Interviewer: The target is a G-D-S-L family lipolytic protein from Desulfovibrionaceae: MGKITLAAFGDSLTEGYGLPAYSSFPAQLERKLLEEGYHIEIINFGISGDTSADGLIRLVDVIESKPDAVYVEFGANDCFQLMDPEQIKINITSMVESFQEAGIPVILLGFKPMNFTPQSYASAFNAIFQTVSKECSIPFYPNITDGTGENPEYYQPDGVHPNTEGVAIMVDKILPAMKNFLDNI

The starting design is a 65-residue minibinder: RSYEDLNADERKLFQALKEAVQEIGDDGGFDFFKAWRAFKEIVGGDDNDDTRTVFMRVLQGYVRV

Structure prediction before any mutation:
């Protein structure tokens, strides 16, 4: 059975800001999938600070790497900048559609805003990922940081970037959804 | 958004937040939740969408991520 290549396309939560490369979300996810018997390599296309608009500019690099599948993980920096949720949805939809046109299966990884975010904005923002999933007919996972519970022990001193242990929790939570996605590509 | 985009009241809140964050003594990085708690004390404890919007505007002028 041939090796599956998964492109990890996203921002600081994908790149592994403040962490050794070995401890990043893509690196830990890859090791868990290997332990589960998958023949897989995950290529880290995370860039810290990127918005959905930034991702849209560079998605061609990911397509040209010819992965077997991609995850798309943007929105945190858009949210921090209070960017219009409709524009964020347009940008993520455009990315997803570009991967689909290239024949690359997509899973969308969402982001839950920090609790200091304006509540009406957070509500509109949270709806983006389910909407894109339905409109593009792709799987999604609602919140990449699921399982950390805003617990300071799982975060770096800034309170918003996960530490190594926090990333391990995130991987454990997403693993069933990621396995289901990979089993059906 | 930058400091120059803040109005006069927001600039006063920016300076107050900057001082409060420095008094917290964070050596290795900016703590977003400590900053939010300090900001609420500065503005009198109101916790609503307007306060959160001003906080995030002020935060963008102080910290770039």
């Amino acid at each position: 059975m041939g090796k599956i290549t998964l492109a990890a396309f996203g921002d600081s939560l994908t790149e592994g800001y403040g962490l050794p490369a070995y401890s990043s979300f893509p690196a830990q996810l890859e090791r868990k999938l290997l332990e589960e018997g998958y023949h897989i390599e995950i290529i880290n296309f995370g860039i810290s600070g990127d918005t959905s608009a930034d991702g849209l500019i560079r998605l061609v690099d990911v397509i040209e790497s010819k992965p077997d599948a991609v995850y798309v993980e943007f929105g945190a920096n858009d949210c921090f900048q209070l960017m219009d949720p409709e524009q964020i949805k347009i940008n993520i939809t455009s990315m997803v559609e570009s991967f689909q046109e290239a024949g690359i299966p997509v899973i969308l990884l969402g982001f839950k805003p920090m609790n200091f975010t304006p509540q009406s904005y957070a509500s509109a923002f949270n709806a983006i990922f389910q909407t894109v999933s339905k409109e593009c007919s792709i799987p999604f996972y609602p919140n990449i940081t699921d399982g950390t519970g805003e617990n300071p022990e799982y975060y770096q001193p800034d309170g918003v970037h996960p530490n190594t242990e926090g990333v391990a929790i995130m991987v454990d939570k997403i693993l069933p959804a990621m396995k289901n996605f990979l089993d059906n590509i | 958004r930058s400091y120059e985009d803040l109005n006069a009241d927001e600039r006063k809140l920016f300076q107050a937040l900057k001082e409060a964050v420095q008094e917290i003594g964070d050596d290795g990085g900016f703590d977003f939740f400590k900053a939010w708690r300090a900001f609420k004390e500065i503005v009198g404890g109101d916790d609503n969408d307007d306060t959160r919007t001003v906080f995030m505007r002020v935060l963008q002028g102080y910290v770039r991520v």

Where do they meet?

Designer: Binder helices 2 and 3 cover the target's Phe80 and Phe116, reaching its loop around Asp158 and the start of a helix at Gln119. All structures here are computed, so every outcome is a prediction rather than a measurement.

Interviewer: Binder Asp49 touches target Pro118 and hydrogen-bonds to Gln119 and Ser120, while binder Phe55 rests on target Phe116. How would you classify D49H/F55V?

Designer: Strongly affinity-reducing, by prediction. No reliable pose emerges, and either helix 3 replacement could be responsible.

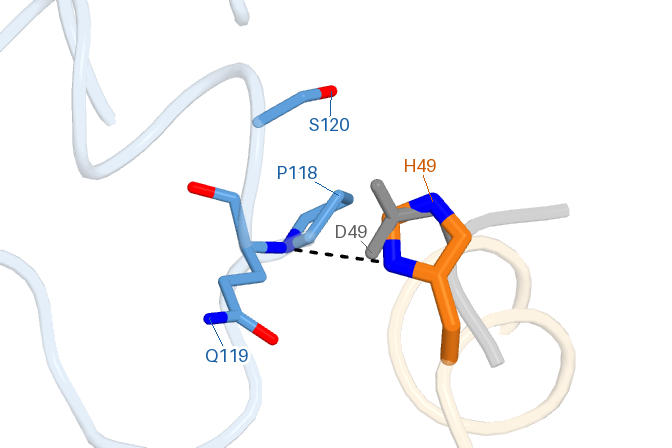
D49H beside target Pro118, Gln119 and Ser120, with the old side chain gray, the new one orange and target residues blue. These views use one predicted model apiece and draw its polar contacts as dashes; some don't hold up in repeat predictions, and the text doesn't count them.

Interviewer: Arg52, also on binder helix 3, lies along target Phe116 to Gln119 and hydrogen-bonds to the backbone of Asn115 and Thr117. How does R52V rank against the start?

Designer: The start is predicted to bind far more strongly. The variant's placement is uncertain, probably because valine has neither the reach nor the donors for those bonds.

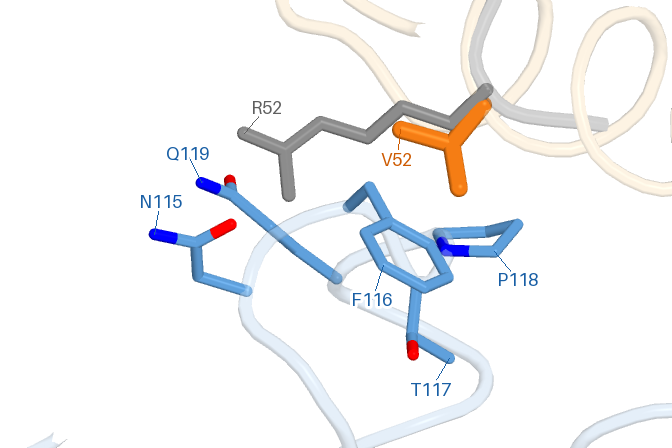
R52V laid onto the earlier pose, with target Asn115 to Gln119.

Interviewer: Leu59 on the same helix touches target Phe80. Does L59V disrupt association?

Designer: No, predicted association is essentially unaffected. Val59 has no lasting contact, and binder Phe32 and Phe33 exchange some partners. The leucine's contact seems dispensable, and the start remains the current lead.

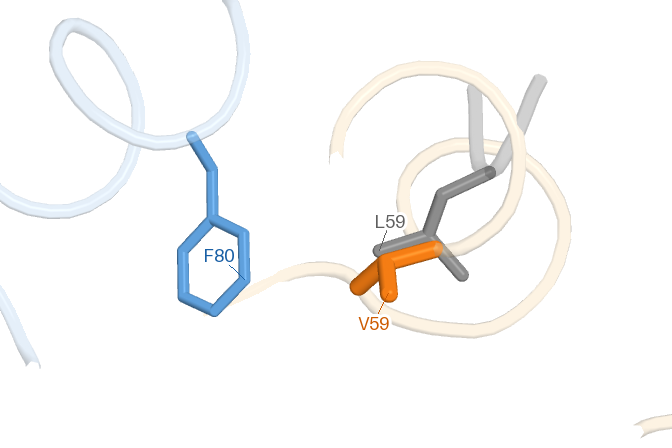
L59V beside target Phe80.

Interviewer: D49L replaces the aspartate bonded to target Gln119 and Ser120. Is this design worse?

Designer: Yes, it is predicted to be far worse, with no dependable pose. Leucine is similar in size, but its side chain cannot hydrogen-bond, which likely explains the loss.

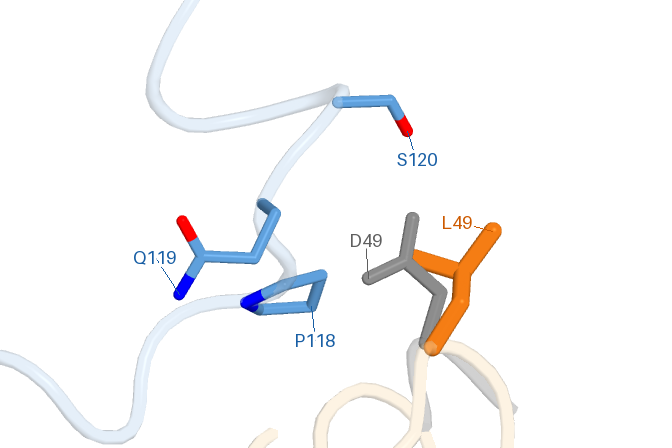
D49L beside target Pro118, Gln119 and Ser120.

Interviewer: D49N puts an amide at that same contact. Which way does predicted affinity shift?

Designer: Downward, and the pose is again unresolved. Aspartate probably caps the target helix, where exposed backbone NH groups favor a negative charge that asparagine lacks.

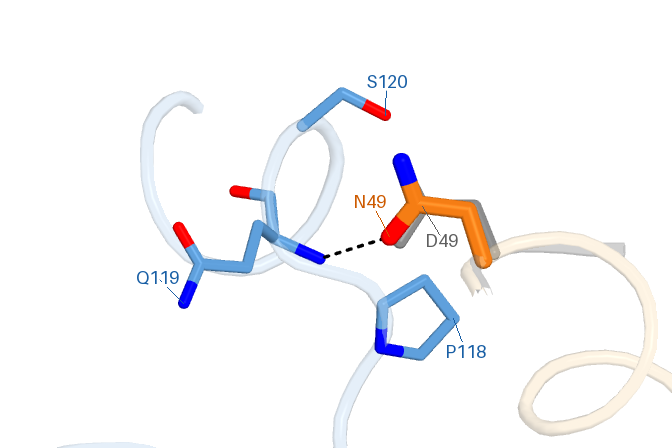
D49N beside target Pro118, Gln119 and Ser120.

Interviewer: Binder Arg1 has no stable contact. Phe32, on helix 2, touches target Phe80, Phe116, Asp158 and Val160. How do you evaluate R1M/F32L?

Designer: A far better binder in prediction, and it becomes the current lead. Leu32 sits against target Phe116, Gly159 and Val160, keeping a backbone bond to Asp158. Binder Phe33 leaves target Phe116 for Glu150, Pro152 and Tyr155, while Met1 finds no steady partner. The smaller leucine may let helix 2 settle better, though neither replacement is tested alone.

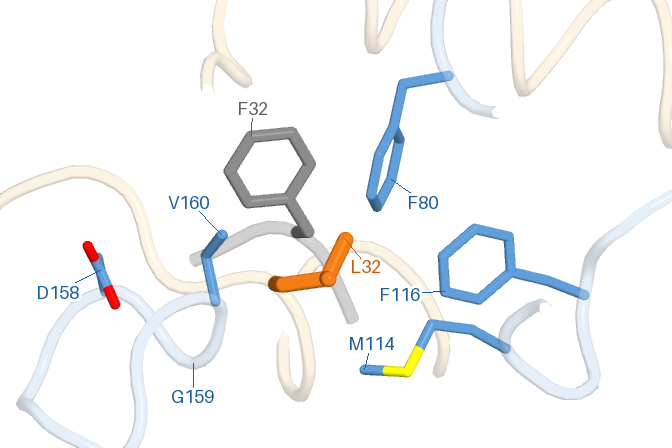
F32L among target Phe80, Met114, Phe116 and Asp158 to Val160.

Interviewer: Binder Phe33 now touches target Glu150, Pro152, Tyr155 and Gly159, and Val63 in the binder's tail touches target Phe80 and Val160. How would you classify F33H/V63F?

Designer: As sharply reducing predicted affinity. His33 only grazes the target loop. Phe63 keeps the valine's partners, but the tail loses bonds to target Ser12 and His161. Poorer packing at 33 or extra bulk at 63 could be responsible.

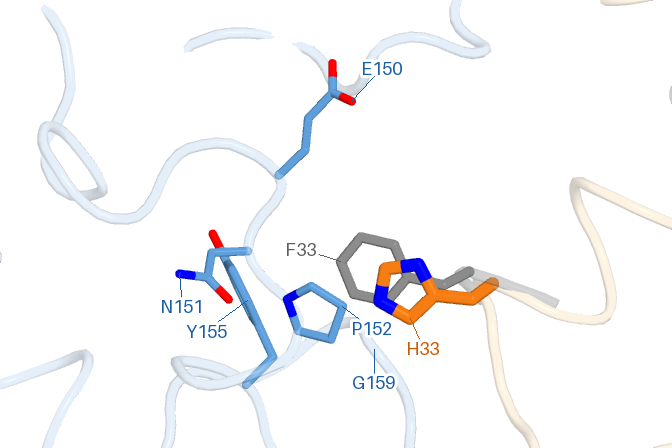
F33H beside target Glu150, Pro152, Tyr155 and Gly159.

Interviewer: Binder Leu32 lies against target Phe116, Gly159 and Val160. How does L32Y rank against the current lead?

Designer: The lead is expected to bind much more strongly. Tyr32 restores the original phenylalanine's contacts, and binder Phe33 returns to target Phe116, abandoning Glu150, Pro152 and Tyr155. This suggests that an aromatic ring at 32 keeps its neighbor off that loop.

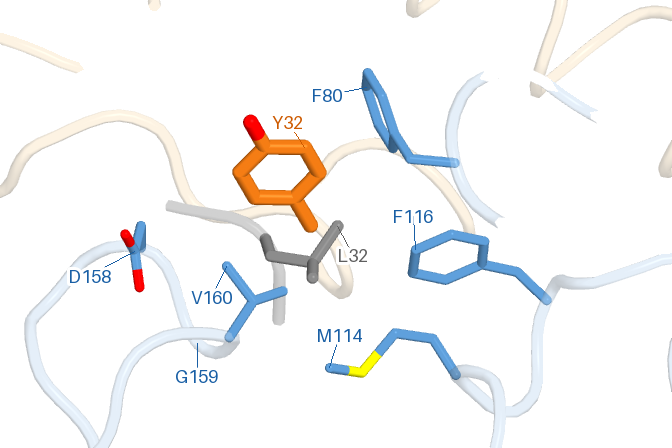
L32Y among target Phe80, Met114, Phe116 and Asp158 to Val160.

Interviewer: Binder Val65 touches target Leu13, Ala76 and Phe80, and its backbone bonds to target Ser12, Gly49 and Asn77. D49H/V65Q changes it along with the aspartate facing target Ser120. Is association disrupted?

Designer: Yes, severely in the prediction, leaving no trustworthy pose. Losing the proposed helix cap might suffice, so glutamine's own effect is unknown.

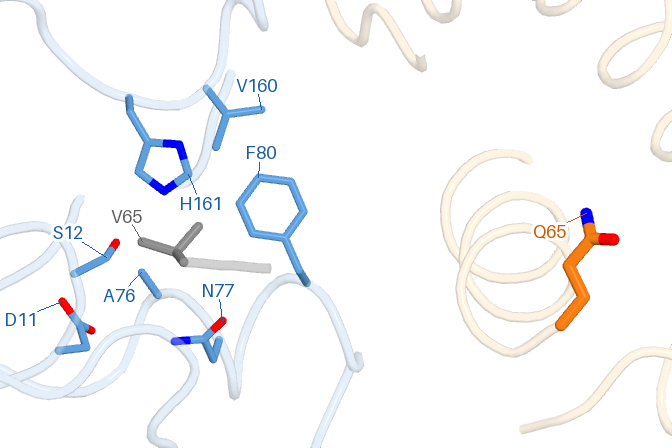
V65Q laid onto the earlier pose, near target Ser12, Ala76, Asn77 and Phe80.

Interviewer: Binder Arg52 still bonds to target Asn115 and Thr117. Is R52V worse when made in the current lead?

Designer: Yes, predicted binding is far worse, again without a settled pose. The gains elsewhere apparently cannot make up for this arginine.

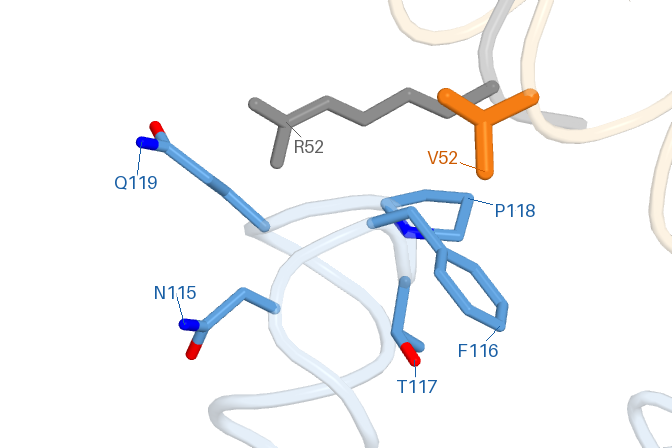
R52V beside target Asn115 to Gln119.

Interviewer: Binder Arg64 bonds through its backbone to target His161, and Val65 sits by target Ser12 and Phe80. Which way does R64H/V65H move predicted affinity?

Designer: Steeply downward. Neither histidine holds a contact, and binder Leu32 loses its bond to target Asp158. The tail seems to disengage and disturb helix 2, though the two replacements cannot be separated.

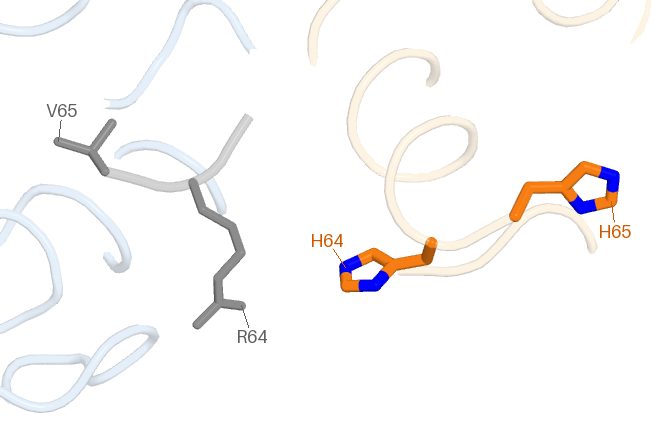
R64H/V65H, with the old binder laid onto the new pose.

Interviewer: D49T offers a hydroxyl where aspartate bonds to target Gln119 and Ser120. Better, worse or equivalent?

Designer: A much worse binder, as modelled. Thr49 merely brushes target Pro118, so a short, neutral hydroxyl side chain seems no substitute for the carboxylate.

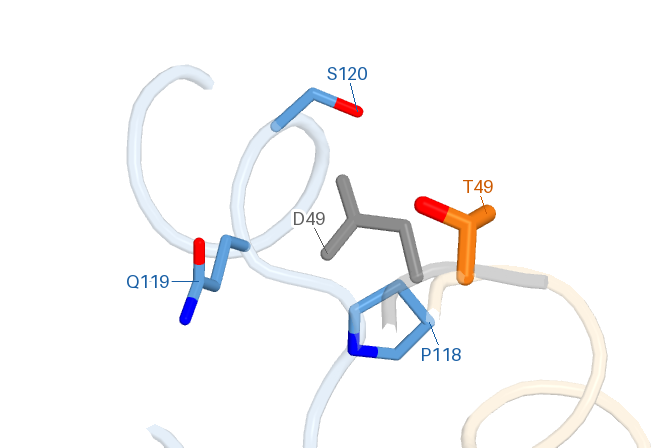
D49T beside target Pro118, Gln119 and Ser120.

Interviewer: V65F enlarges the side chain touching target Leu13, Ala76 and Phe80. How would you classify it?

Designer: Neutral in prediction, so it is not kept. Phe65 retains the backbone bonds and also reaches target Phe111 and Val160. There appears to be room for a ring, but no reward for it.

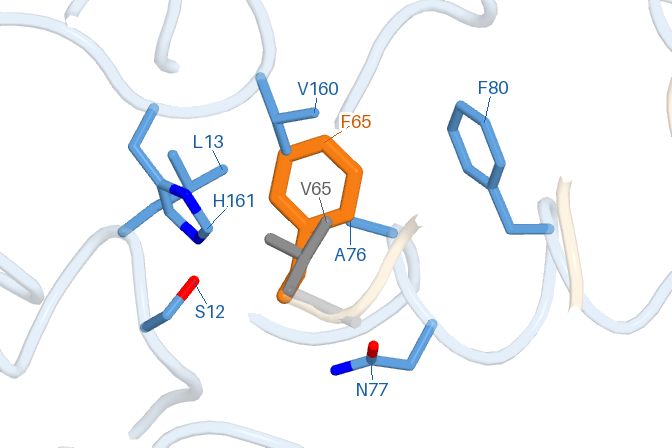
V65F among target Ser12, Leu13, Ala76, Phe80 and Val160.

Interviewer: Phe30, in a binder loop, skims target Pro157, Asp158 and Val160, while binder Arg64 bonds to target His161. How does F30I/R64M rank?

Designer: The current lead has the stronger predicted binding. Ile30 loses the light touch on target Val160, while Met64 keeps the backbone bond and adds contact with target Ser48 and Gly49. These changes don't clearly explain the drop.

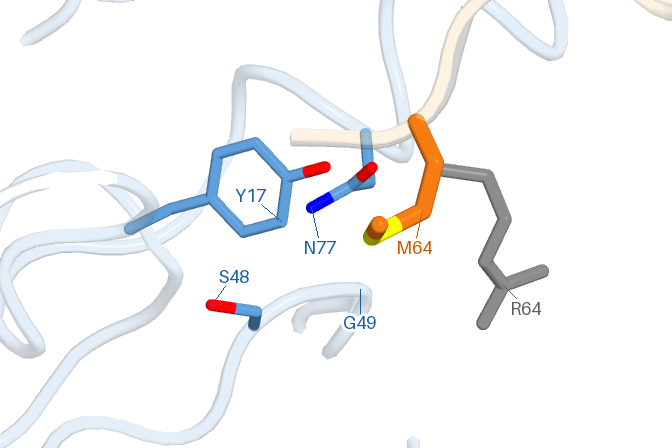
R64M beside target Tyr17, Ser48, Gly49 and Asn77.

Interviewer: D49A leaves a methyl where aspartate meets target Gln119 and Ser120. Does it disrupt association?

Designer: Yes, modelled association weakens. Ala49 hardly reaches target Pro118, and binder Arg52 loses its hold on target Thr117. The aspartate may therefore also help position that arginine.

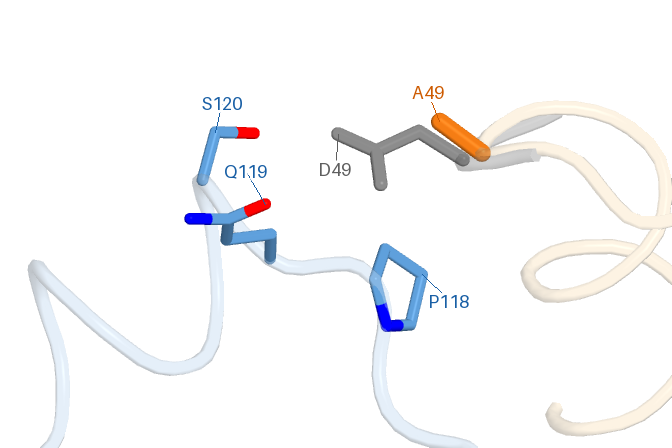
D49A beside target Pro118, Gln119 and Ser120.

Interviewer: Arg57, on binder helix 3, has no consistent target contact. Is R57V worse than the current lead?

Designer: No, it is predicted to be better, and it joins R1M/F32L in the lead. Val57 lightly touches target Leu82, and binder Met56 gains target Cys79. A small nonpolar residue may suit this hydrophobic edge better than a long, charged one.

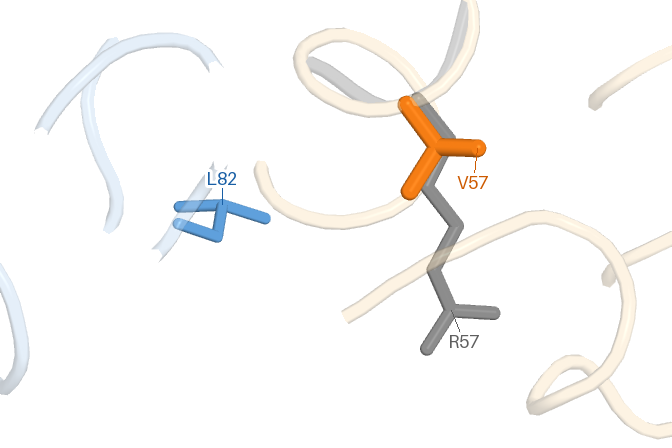
R57V beside target Leu82.

Interviewer: Asp31, in a binder loop, grazes target Pro157 to Gly159, and binder Val65 still touches target Leu13, Ala76 and Phe80. Where does D31L/V65L send predicted affinity?

Designer: Far downward. Leu65 keeps the backbone bonds but trades target Leu13 for Val160 and His161. Leu31 skims only target Pro157, binder Leu32 loses its bond to target Asp158, and Phe33 loses target Met114 and Tyr155. Helix 2 may be unseated, by either replacement or both.

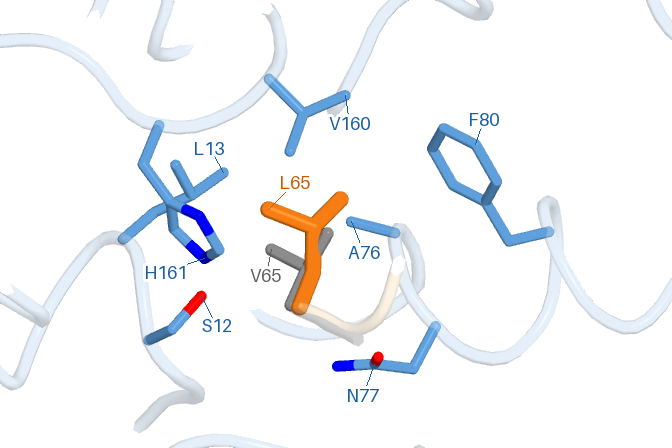
V65L among target Leu13, Ala76, Phe80, Val160 and His161.

Interviewer: Ala16, on binder helix 1, has no regular partner on the target. How do you evaluate A16R?

Designer: Equivalent by prediction, and it is not carried forward. Arg16 also makes no lasting contact, presumably because it lies outside the interface.

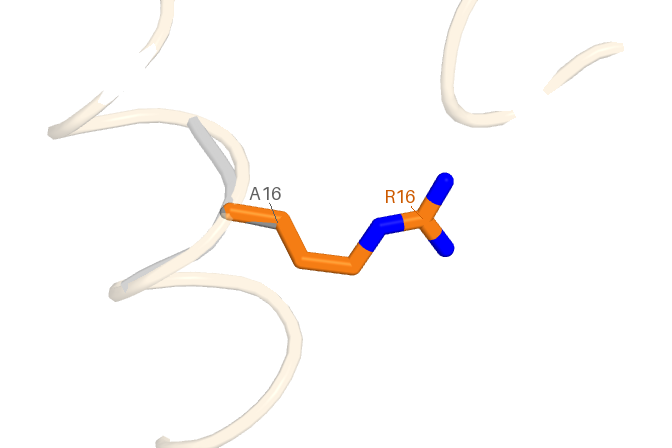
A16R, with no target residue near enough to draw.

Interviewer: Which design is best overall?

Designer: R1M/F32L/R57V, which has a confidently modelled interface and is predicted to bind far better than the start: MSYEDLNADERKLFQALKEAVQEIGDDGGFDLFKAWRAFKEIVGGDDNDDTRTVFMVVLQGYVRV

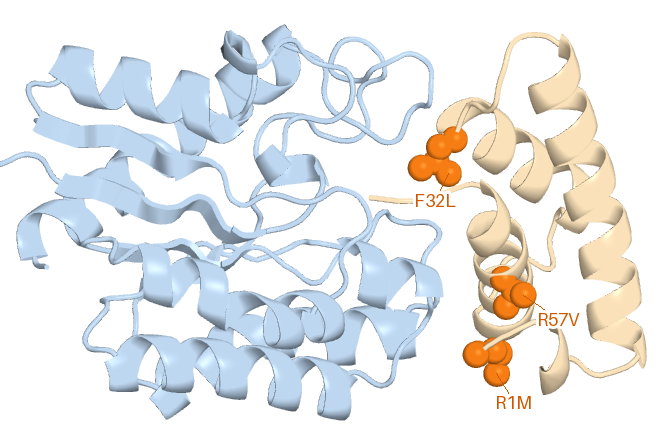
The whole final complex, with the target pale blue, the binder pale orange and side chains that differ from the start as orange spheres.

Interviewer: What does this target want from a binder?

Designer: The predictions favor two polar anchors on helix 3: Asp49 for the target helix starting at Gln119, and Arg52 for the target backbone at Asn115 and Thr117. Beside them, binder Trp36, Phe55 and Met56 give hydrophobic cover to target Phe116, with Met56 also reaching Phe80.

They also favor leucine at binder position 32, phenylalanine at 33 against target Pro152 and Tyr155, and valine over arginine at 57. The tail does best with its backbone bonds intact and valine or phenylalanine at 65. They argue against replacing either anchor, even with something as similar as asparagine at 49, against an aromatic ring at 32, and against a pair of histidines at the tail's end.